# Mutating the loops of a nanobody against RelE

The target is RelE, the toxin of a toxin-antitoxin addiction module.

Target sequence: MYEIIISEKLSKKLIKLRKKNILQFNAIFKKAEEIQIDPQRYKNLRYPLNNLKRVHIDSHFVLLYSVDEETKTIILEDFIHHDFAY

The modelled site spans the target's N-terminal residues M1 and Y2, the strand from E3 to I6, and a helical surface that includes I15, R18, F25, F29 and Q36.

Starting nanobody: QLQLVETGGGLVKPGGSLRLSCVVSGFNIFLSAMAWVRQAPGKELEWVSSIFSLRGSTYYEDSVKGRFTISTDNAKNTLYLQMSSLKPEDTAVYYCARTSMFSPNIRYWGQGTQVTVSS

Predicted starting complex, target first:
Amino acid sequence: MYEIIISEKLSKKLIKLRKKNILQFNAIFKKAEEIQIDPQRYKNLRYPLNNLKRVHIDSHFVLLYSVDEETKTIILEDFIHHDFAY
Amino acid sequence: QLQLVETGGGLVKPGGSLRLSCVVSGFNIFLSAMAWVRQAPGKELEWVSSIFSLRGSTYYEDSVKGRFTISTDNAKNTLYLQMSSLKPEDTAVYYCARTSMFSPNIRYWGQGTQVTVSS
């Protein structure tokens, strides 16, 4: 089973998001649980960010994550507006 | 270097109370899934309670619900277990642990602190 780690960048955003939009905050953790079950399910970004994967949280925002298969570790990297997810 | 240091154990009579503390260094407990686990002599390790402070979630094993309270002081990076209405079956070594976010899998734990409930 994969370990999930939250990046420092994302953790700062999550602290703010908990106050500003609890629904998006909760959706991120629901999606993280899905990612733990099948980390390769979602598409990679294009080069040069092709080691990152993206998944929609809602119609406007995506969660970016990476998977280290050698260590079985998922790093939740960032939460951004989908217009900036390339 | 990661360290988890438990204190606050001791000998207490049935019905008594204790507060366990776990001072953590090397990672931020607010951003981590944390747990108390215990092991009675000759028994398997038993999960007691979990907290994920960022989500505001707390969870308790059925036999301790209403008697034990897990909490954190994030400024001191310290995890607590307030135990009340203690019973002889609560006698165990109690460990502070960092667990996986969505499962009880233990990633790191301390040396433990002994709790003994006896007349």
């Amino acid at each position: 089973m994969y370990e999930i780690i939250i990046s420092e960048k994302l953790s700062k955003k999550l602290i703010k998001l908990r106050k500003k939009n609890i629904l998006q905050f909760n959706a991120i953790f629901k999606k993280a649980e899905e990612i733990q079950i099948d980390p390769q399910r979602y598409k990679n970004l294009r080069y040069p960010l092709n080691n990152l994967k993206r998944v929609h949280i809602d119609s406007h925002f995506v969660l970016l994550y990476s998977v280290d298969e050698e260590t079985k570790t998922i790093i939740l990297e960032d939460f951004i507006h989908h217009d900036f997810a390339y | 270097q990661l360290q988890l240091v438990e204190t606050g154990g001791g000998l207490v009579k049935p019905g008594g109370s204790l507060r366990l503390s776990c001072v953590v260094s090397g990672f931020n407990i607010f951003l981590s899934a944390m747990a108390w686990v215990r092991q009675a002599p000759g028994k398997e390790l038993e999960w007691v309670s979990s907290i994920f402070s960022l989500r505001g979630s707390t969870y308790y094993e059925d036999s301790v619900k209403g008697r034990f309270t897990i909490s954190t002081d994030n400024a001191k990076n310290t995890l607590y277990l307030q135990m009340s209405s203690l019973k002889p079956e609560d006698t165990a070594v109690y460990y502070c642990a960092r667990t996986s976010m969505f499962s009880p899998n233990i990633r790191y734990w301390g040396q433990g602190t002994q709790v003994t409930v006896s007349s």

Numbering runs sequentially along each chain, without an antibody scheme. All structures and all effects on binding are computed rather than measured. Each variant is made from the baseline, the best design so far, and compared with it.

## Variant 1: position 30

In silico, F to D at position 30, in CDR1, should lower affinity for the target. Neither design can be placed reliably on RelE, so contacts cannot explain this. One possibility is that a small, charged side chain cannot replace the ring's nonpolar surface. The starting design remains the baseline.

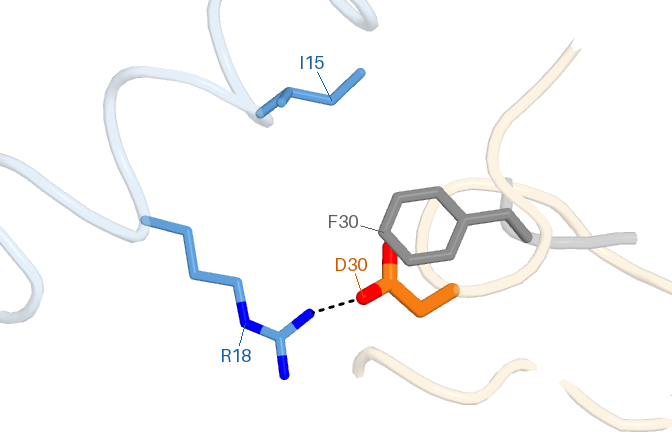
F to D at position 30 with target I15 and R18, showing the old side chain in gray, the new in orange and target residues in blue. Dashes in these pictures mark polar contacts in a single prediction; some don't hold up in repeat predictions, and the text doesn't count them.

## Variant 2: position 107

Compared with the baseline, the binder carrying R to N at position 107 shows a predicted loss of affinity. This CDR3 mutation removes both a positive charge and a long aliphatic stem. With the binding mode uncertain, either could matter. R107 stays.

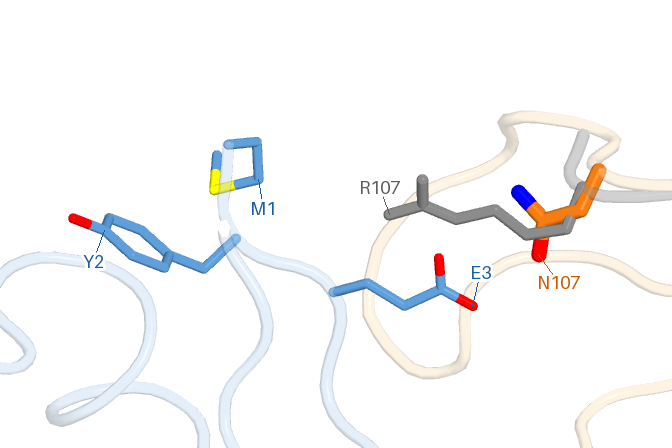
R to N at position 107, with target M1, Y2 and E3.

## Variant 3: position 52

Introducing F to I at position 52, in CDR2, is expected to weaken binding. There are no dependable contacts to compare, but isoleucine is also hydrophobic, which suggests that the ring's size or flat shape counts. The mutation is dropped.

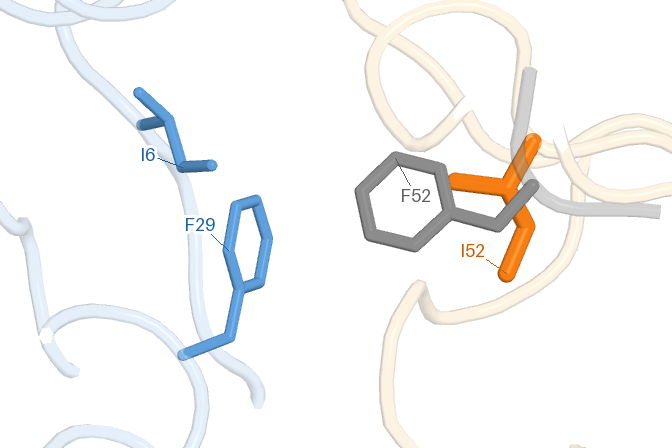
F to I at position 52, with target I6 and F29.

## Variant 4: position 107

Note on R to H at position 107: predicted binding goes down. Histidine offers a compact, polar, mostly uncharged ring with less reach than arginine. The complex is too uncertain to show which difference matters, and the baseline is unchanged.

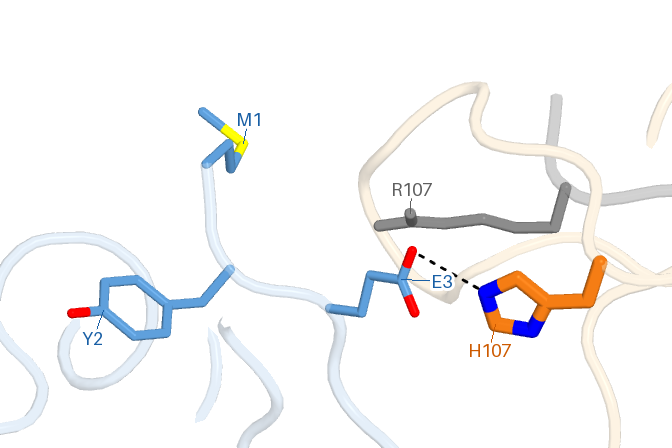
R to H at position 107, with target M1, Y2 and E3.

## Variant 5: position 103

In silico, S to Q at position 103 should leave affinity about the same. This CDR3 position seems to tolerate a longer polar side chain without profiting from it, and the binder's placement remains unresolved. S103 is retained.

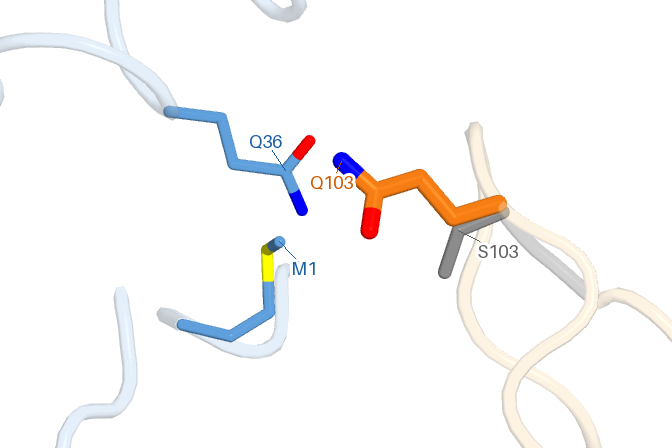
S to Q at position 103, with target M1 and Q36.

## Variant 6: position 52

Against the baseline, the binder carrying F to R at position 52 shows a computed loss of affinity. Arginine is large but flexible and charged, so bulk alone seems not to replace phenylalanine, though no reliable structure confirms this. F52 stays.

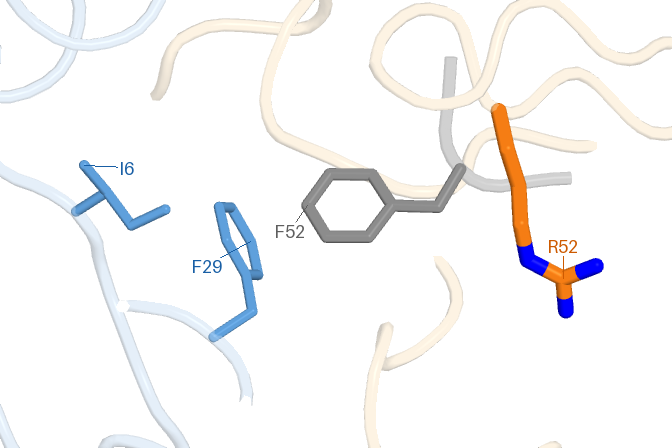
F to R at position 52, with target I6 and F29.

## Variant 7: position 54

Mutating L to N at position 54, in CDR2, is predicted to make binding weaker. The two side chains are similar in size, which points to lost hydrophobicity as the cause. Both poses are too uncertain to test that idea. The baseline keeps L54.

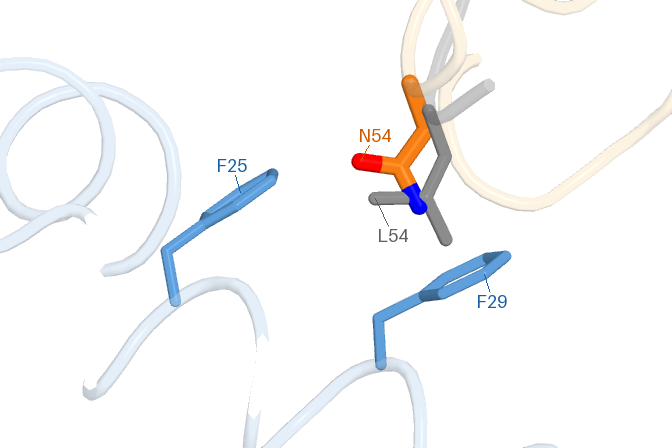
L to N at position 54, with target F25 and F29 and the old binder superimposed on the new pose.

## Variant 8: position 103

Note on S to M at position 103: modelled binding drops. Glutamine is about as long as methionine and is tolerated, so this position may prefer a polar group. No trustworthy contacts are available to check, and S103 stays.

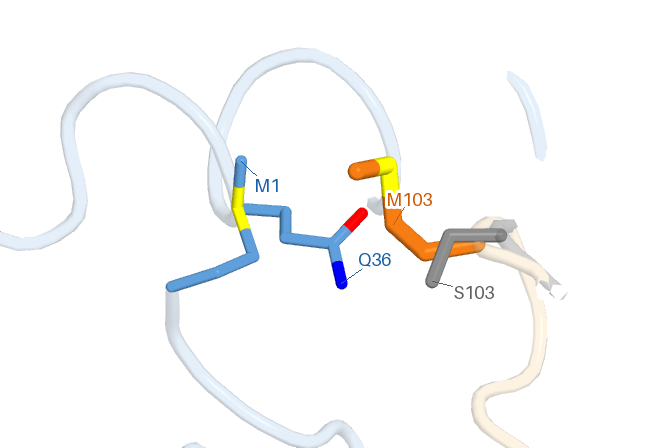
S to M at position 103, with target M1 and Q36.

## Variant 9: position 101

In silico, M to F at position 101, in CDR3, should reduce affinity. Both residues are hydrophobic, but a rigid ring may fit less easily than a flexible chain. The interface is still undefined, so this rests on chemistry alone. M101 is retained.

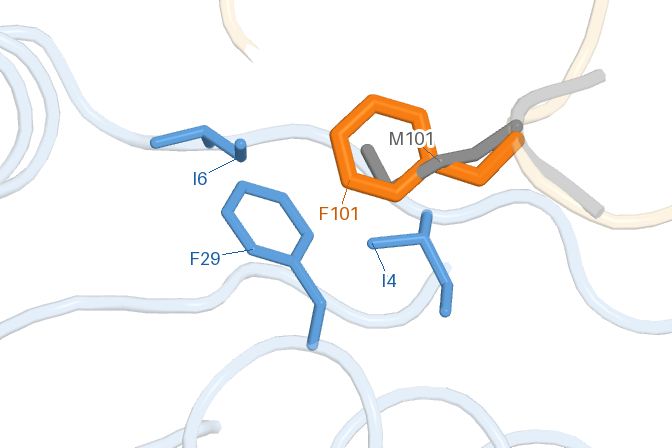
M to F at position 101, with target I4, I6 and F29.

## Variant 10: positions 102 and 107

Relative to the baseline, the binder carrying F to L at position 102 and R to P at position 107 shows lower predicted affinity. Leucine removes an aromatic ring from CDR3, while proline removes a charge and constrains the backbone. Without a settled pose or either mutation tested alone, the cause cannot be assigned. Both are dropped.

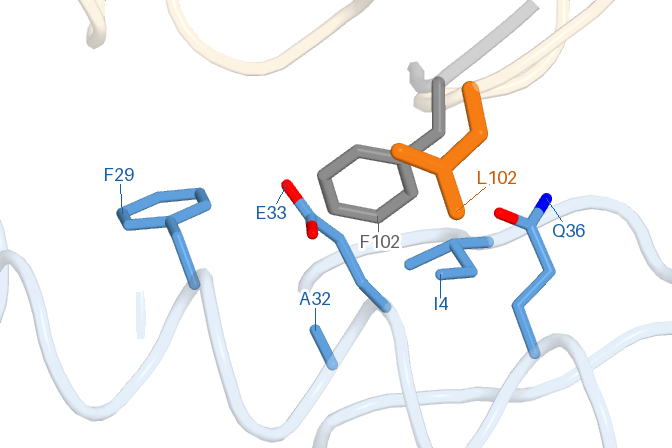
F to L at position 102, with target I4, F29, A32, E33 and Q36.

## Variant 11: position 58

Adding T to I at position 58, in CDR2, is expected to tighten binding. The binder now takes a well-defined position on RelE, yet I58 makes no consistent contact with the target. Isoleucine keeps threonine's branched shape without the hydroxyl and may act indirectly by supporting the loop's conformation. This variant becomes the baseline.

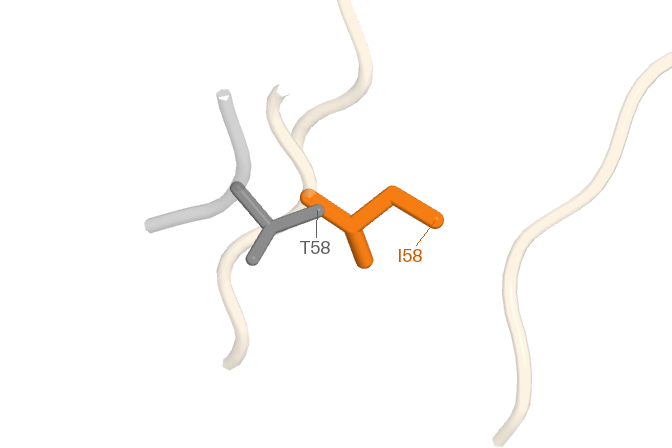
T to I at position 58, with no target residue near enough to draw.

## Variant 12: position 107

Note on R to F at position 107: predicted binding goes up. Arginine only grazes target M1, Y2 and E3, whereas phenylalanine rests against all three. Elsewhere, binder R55 now meets target F25, binder R98 hydrogen-bonds to the backbone of target I4, and binder Y108 lies against target E3.

The target's N-terminus appears to reward a broad nonpolar surface. That would also fit the results for asparagine and histidine, which are polar and lack even arginine's long stem. F107 joins I58 in the baseline.

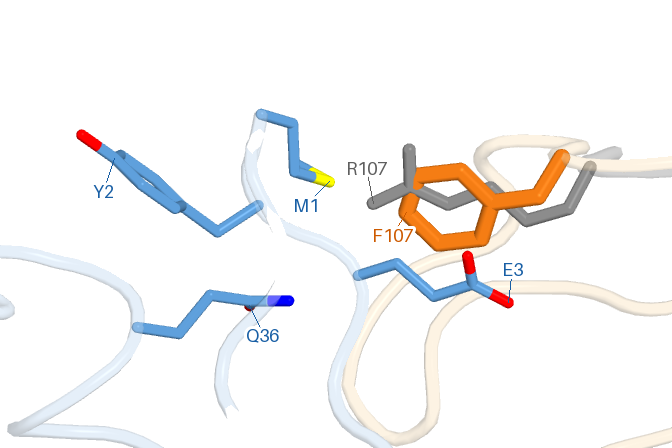
R to F at position 107, with target M1, Y2, E3 and Q36.

## Variant 13: position 56

In silico, G to E at position 56, in CDR2, should raise affinity. Glycine scarcely reaches target R18, while glutamate supplies a side chain that packs against it. Binder S53 also gains a backbone hydrogen bond to R18. The opposite charges may help, but the modelled contact is packing rather than a salt bridge. E56 is carried forward.

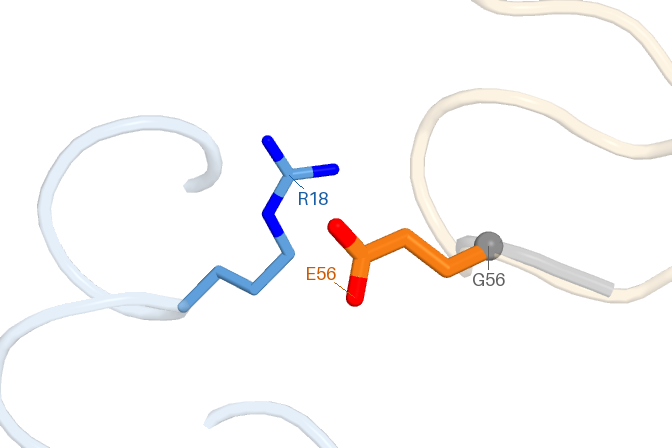
G to E at position 56, with target R18.

## Variant 14: position 52

Compared with the baseline, the binder carrying F to M at position 52 shows a large loss of predicted affinity. F52 sits against target F29, and with methionine the binder can no longer be placed reliably. Together with the isoleucine and arginine results, this suggests that contact between the two aromatic rings anchors the interface. F52 stays.

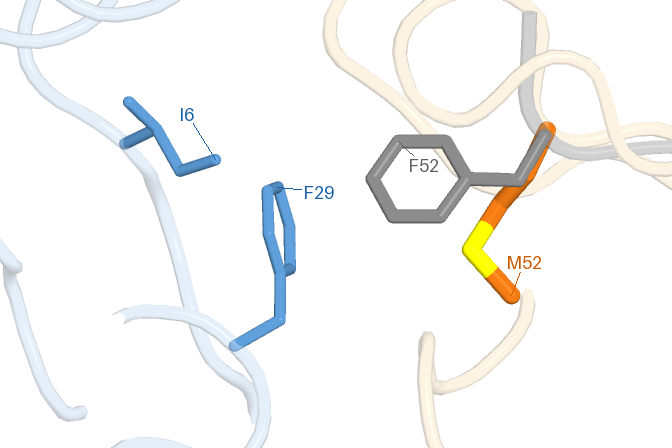
F to M at position 52, with target I6 and F29.

## Variant 15: positions 56 and 100

Combining E to W at position 56 with S to D at position 100 is predicted to make binding tighter. Tryptophan keeps the packing against target R18, and its broad ring is chemically suited to arginine's flat, cationic end. In CDR3, aspartate preserves serine's hydrogen bond to target Q36 and adds contact with target M1. Binder M101 loses its contact with target I6.

Neither mutation can be credited separately, and both enter the baseline.

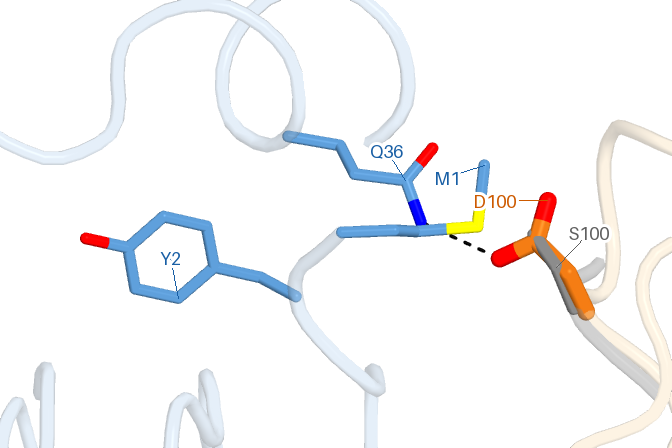
S to D at position 100, with target M1, Y2 and Q36.

## Variant 16: positions 30 and 107

Note on F to M at position 30 with F to T at position 107: computed binding goes down. M30 still lies against target I15, as F30 does. T107, however, gives up the ring's packing against target M1 and E3 and makes no lasting contact of its own. Binder Y108 loses a hydrogen bond to target E3, although binder M101 regains target I6.

The contacts point toward position 107, but a cost at position 30 cannot be excluded. Neither mutation is kept.

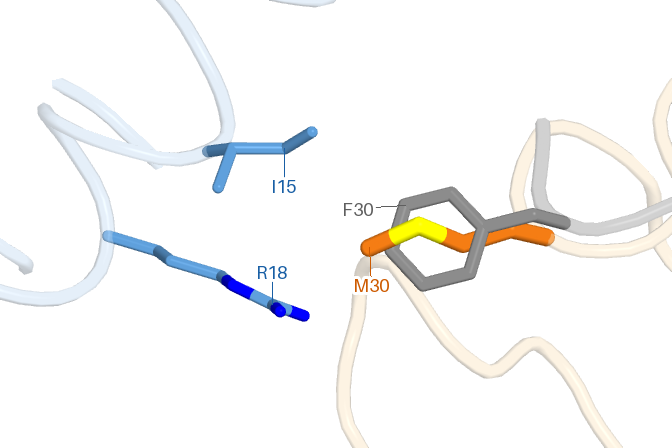
F to M at position 30, with target I15 and R18.

## Variant 17: position 100

In silico, D to N at position 100 should lower affinity. Asparagine keeps the hydrogen bond to target Q36 but no longer packs against target M1. Binder N105 also loses M1, while binder M101 recovers target I6. Since the two side chains have nearly the same shape, aspartate's charge may help hold CDR3 against the target's N-terminus. D100 stays.

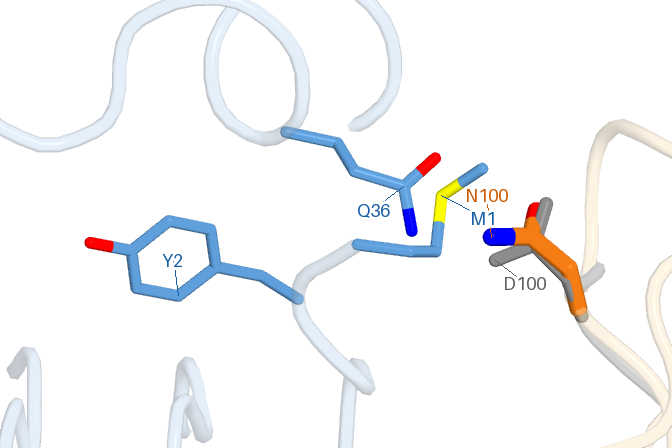
D to N at position 100, with target M1, Y2 and Q36.

## The best design

Variant 15 ranks highest, with predicted binding far better than that of the start and a confidently modelled interface. It differs from the start by G to W at position 56, T to I at position 58, S to D at position 100 and R to F at position 107.

Final sequence: QLQLVETGGGLVKPGGSLRLSCVVSGFNIFLSAMAWVRQAPGKELEWVSSIFSLRWSIYYEDSVKGRFTISTDNAKNTLYLQMSSLKPEDTAVYYCARTDMFSPNIFYWGQGTQVTVSS

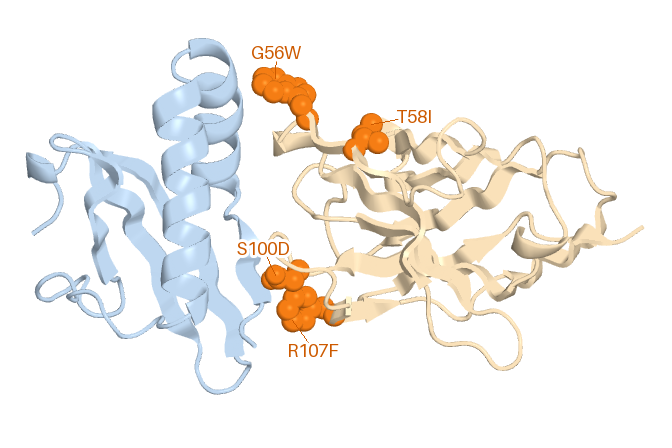
The whole final complex, with RelE in pale blue, the nanobody in pale orange and the side chains that differ from the start as orange spheres.

## What RelE wants from a binder

The predictions favor a hydrophobic cluster around target F29, which is contacted by binder F52, R55, M101 and F102. Position 52 does best with phenylalanine, while position 101, which also meets target I4, prefers flexible methionine to phenylalanine. Along the helices, binder L54 covers target L14 and F25, and binder F30 covers target I15, which plausibly explains why polar replacements fare worse there.

At target R18, the models favor a side chain at binder position 56 large enough to pack against it, alongside backbone hydrogen bonds from binder S53 and L54. A negative charge there appears optional.

At the target's N-terminus, they favor binder F107 against M1 and E3, and binder D100 touching M1 while hydrogen-bonding to target Q36. Target E3 also takes a salt bridge from binder R98 and a hydrogen bond from binder Y108. Isoleucine is preferred to threonine at binder position 58, despite making no regular contact.

The predictions argue against removing the binder's ring at position 52, placing aspartate at 30 or asparagine at 54, swapping the aspartate at 100 for its neutral amide, putting methionine at 103, or using a smaller polar residue at 107.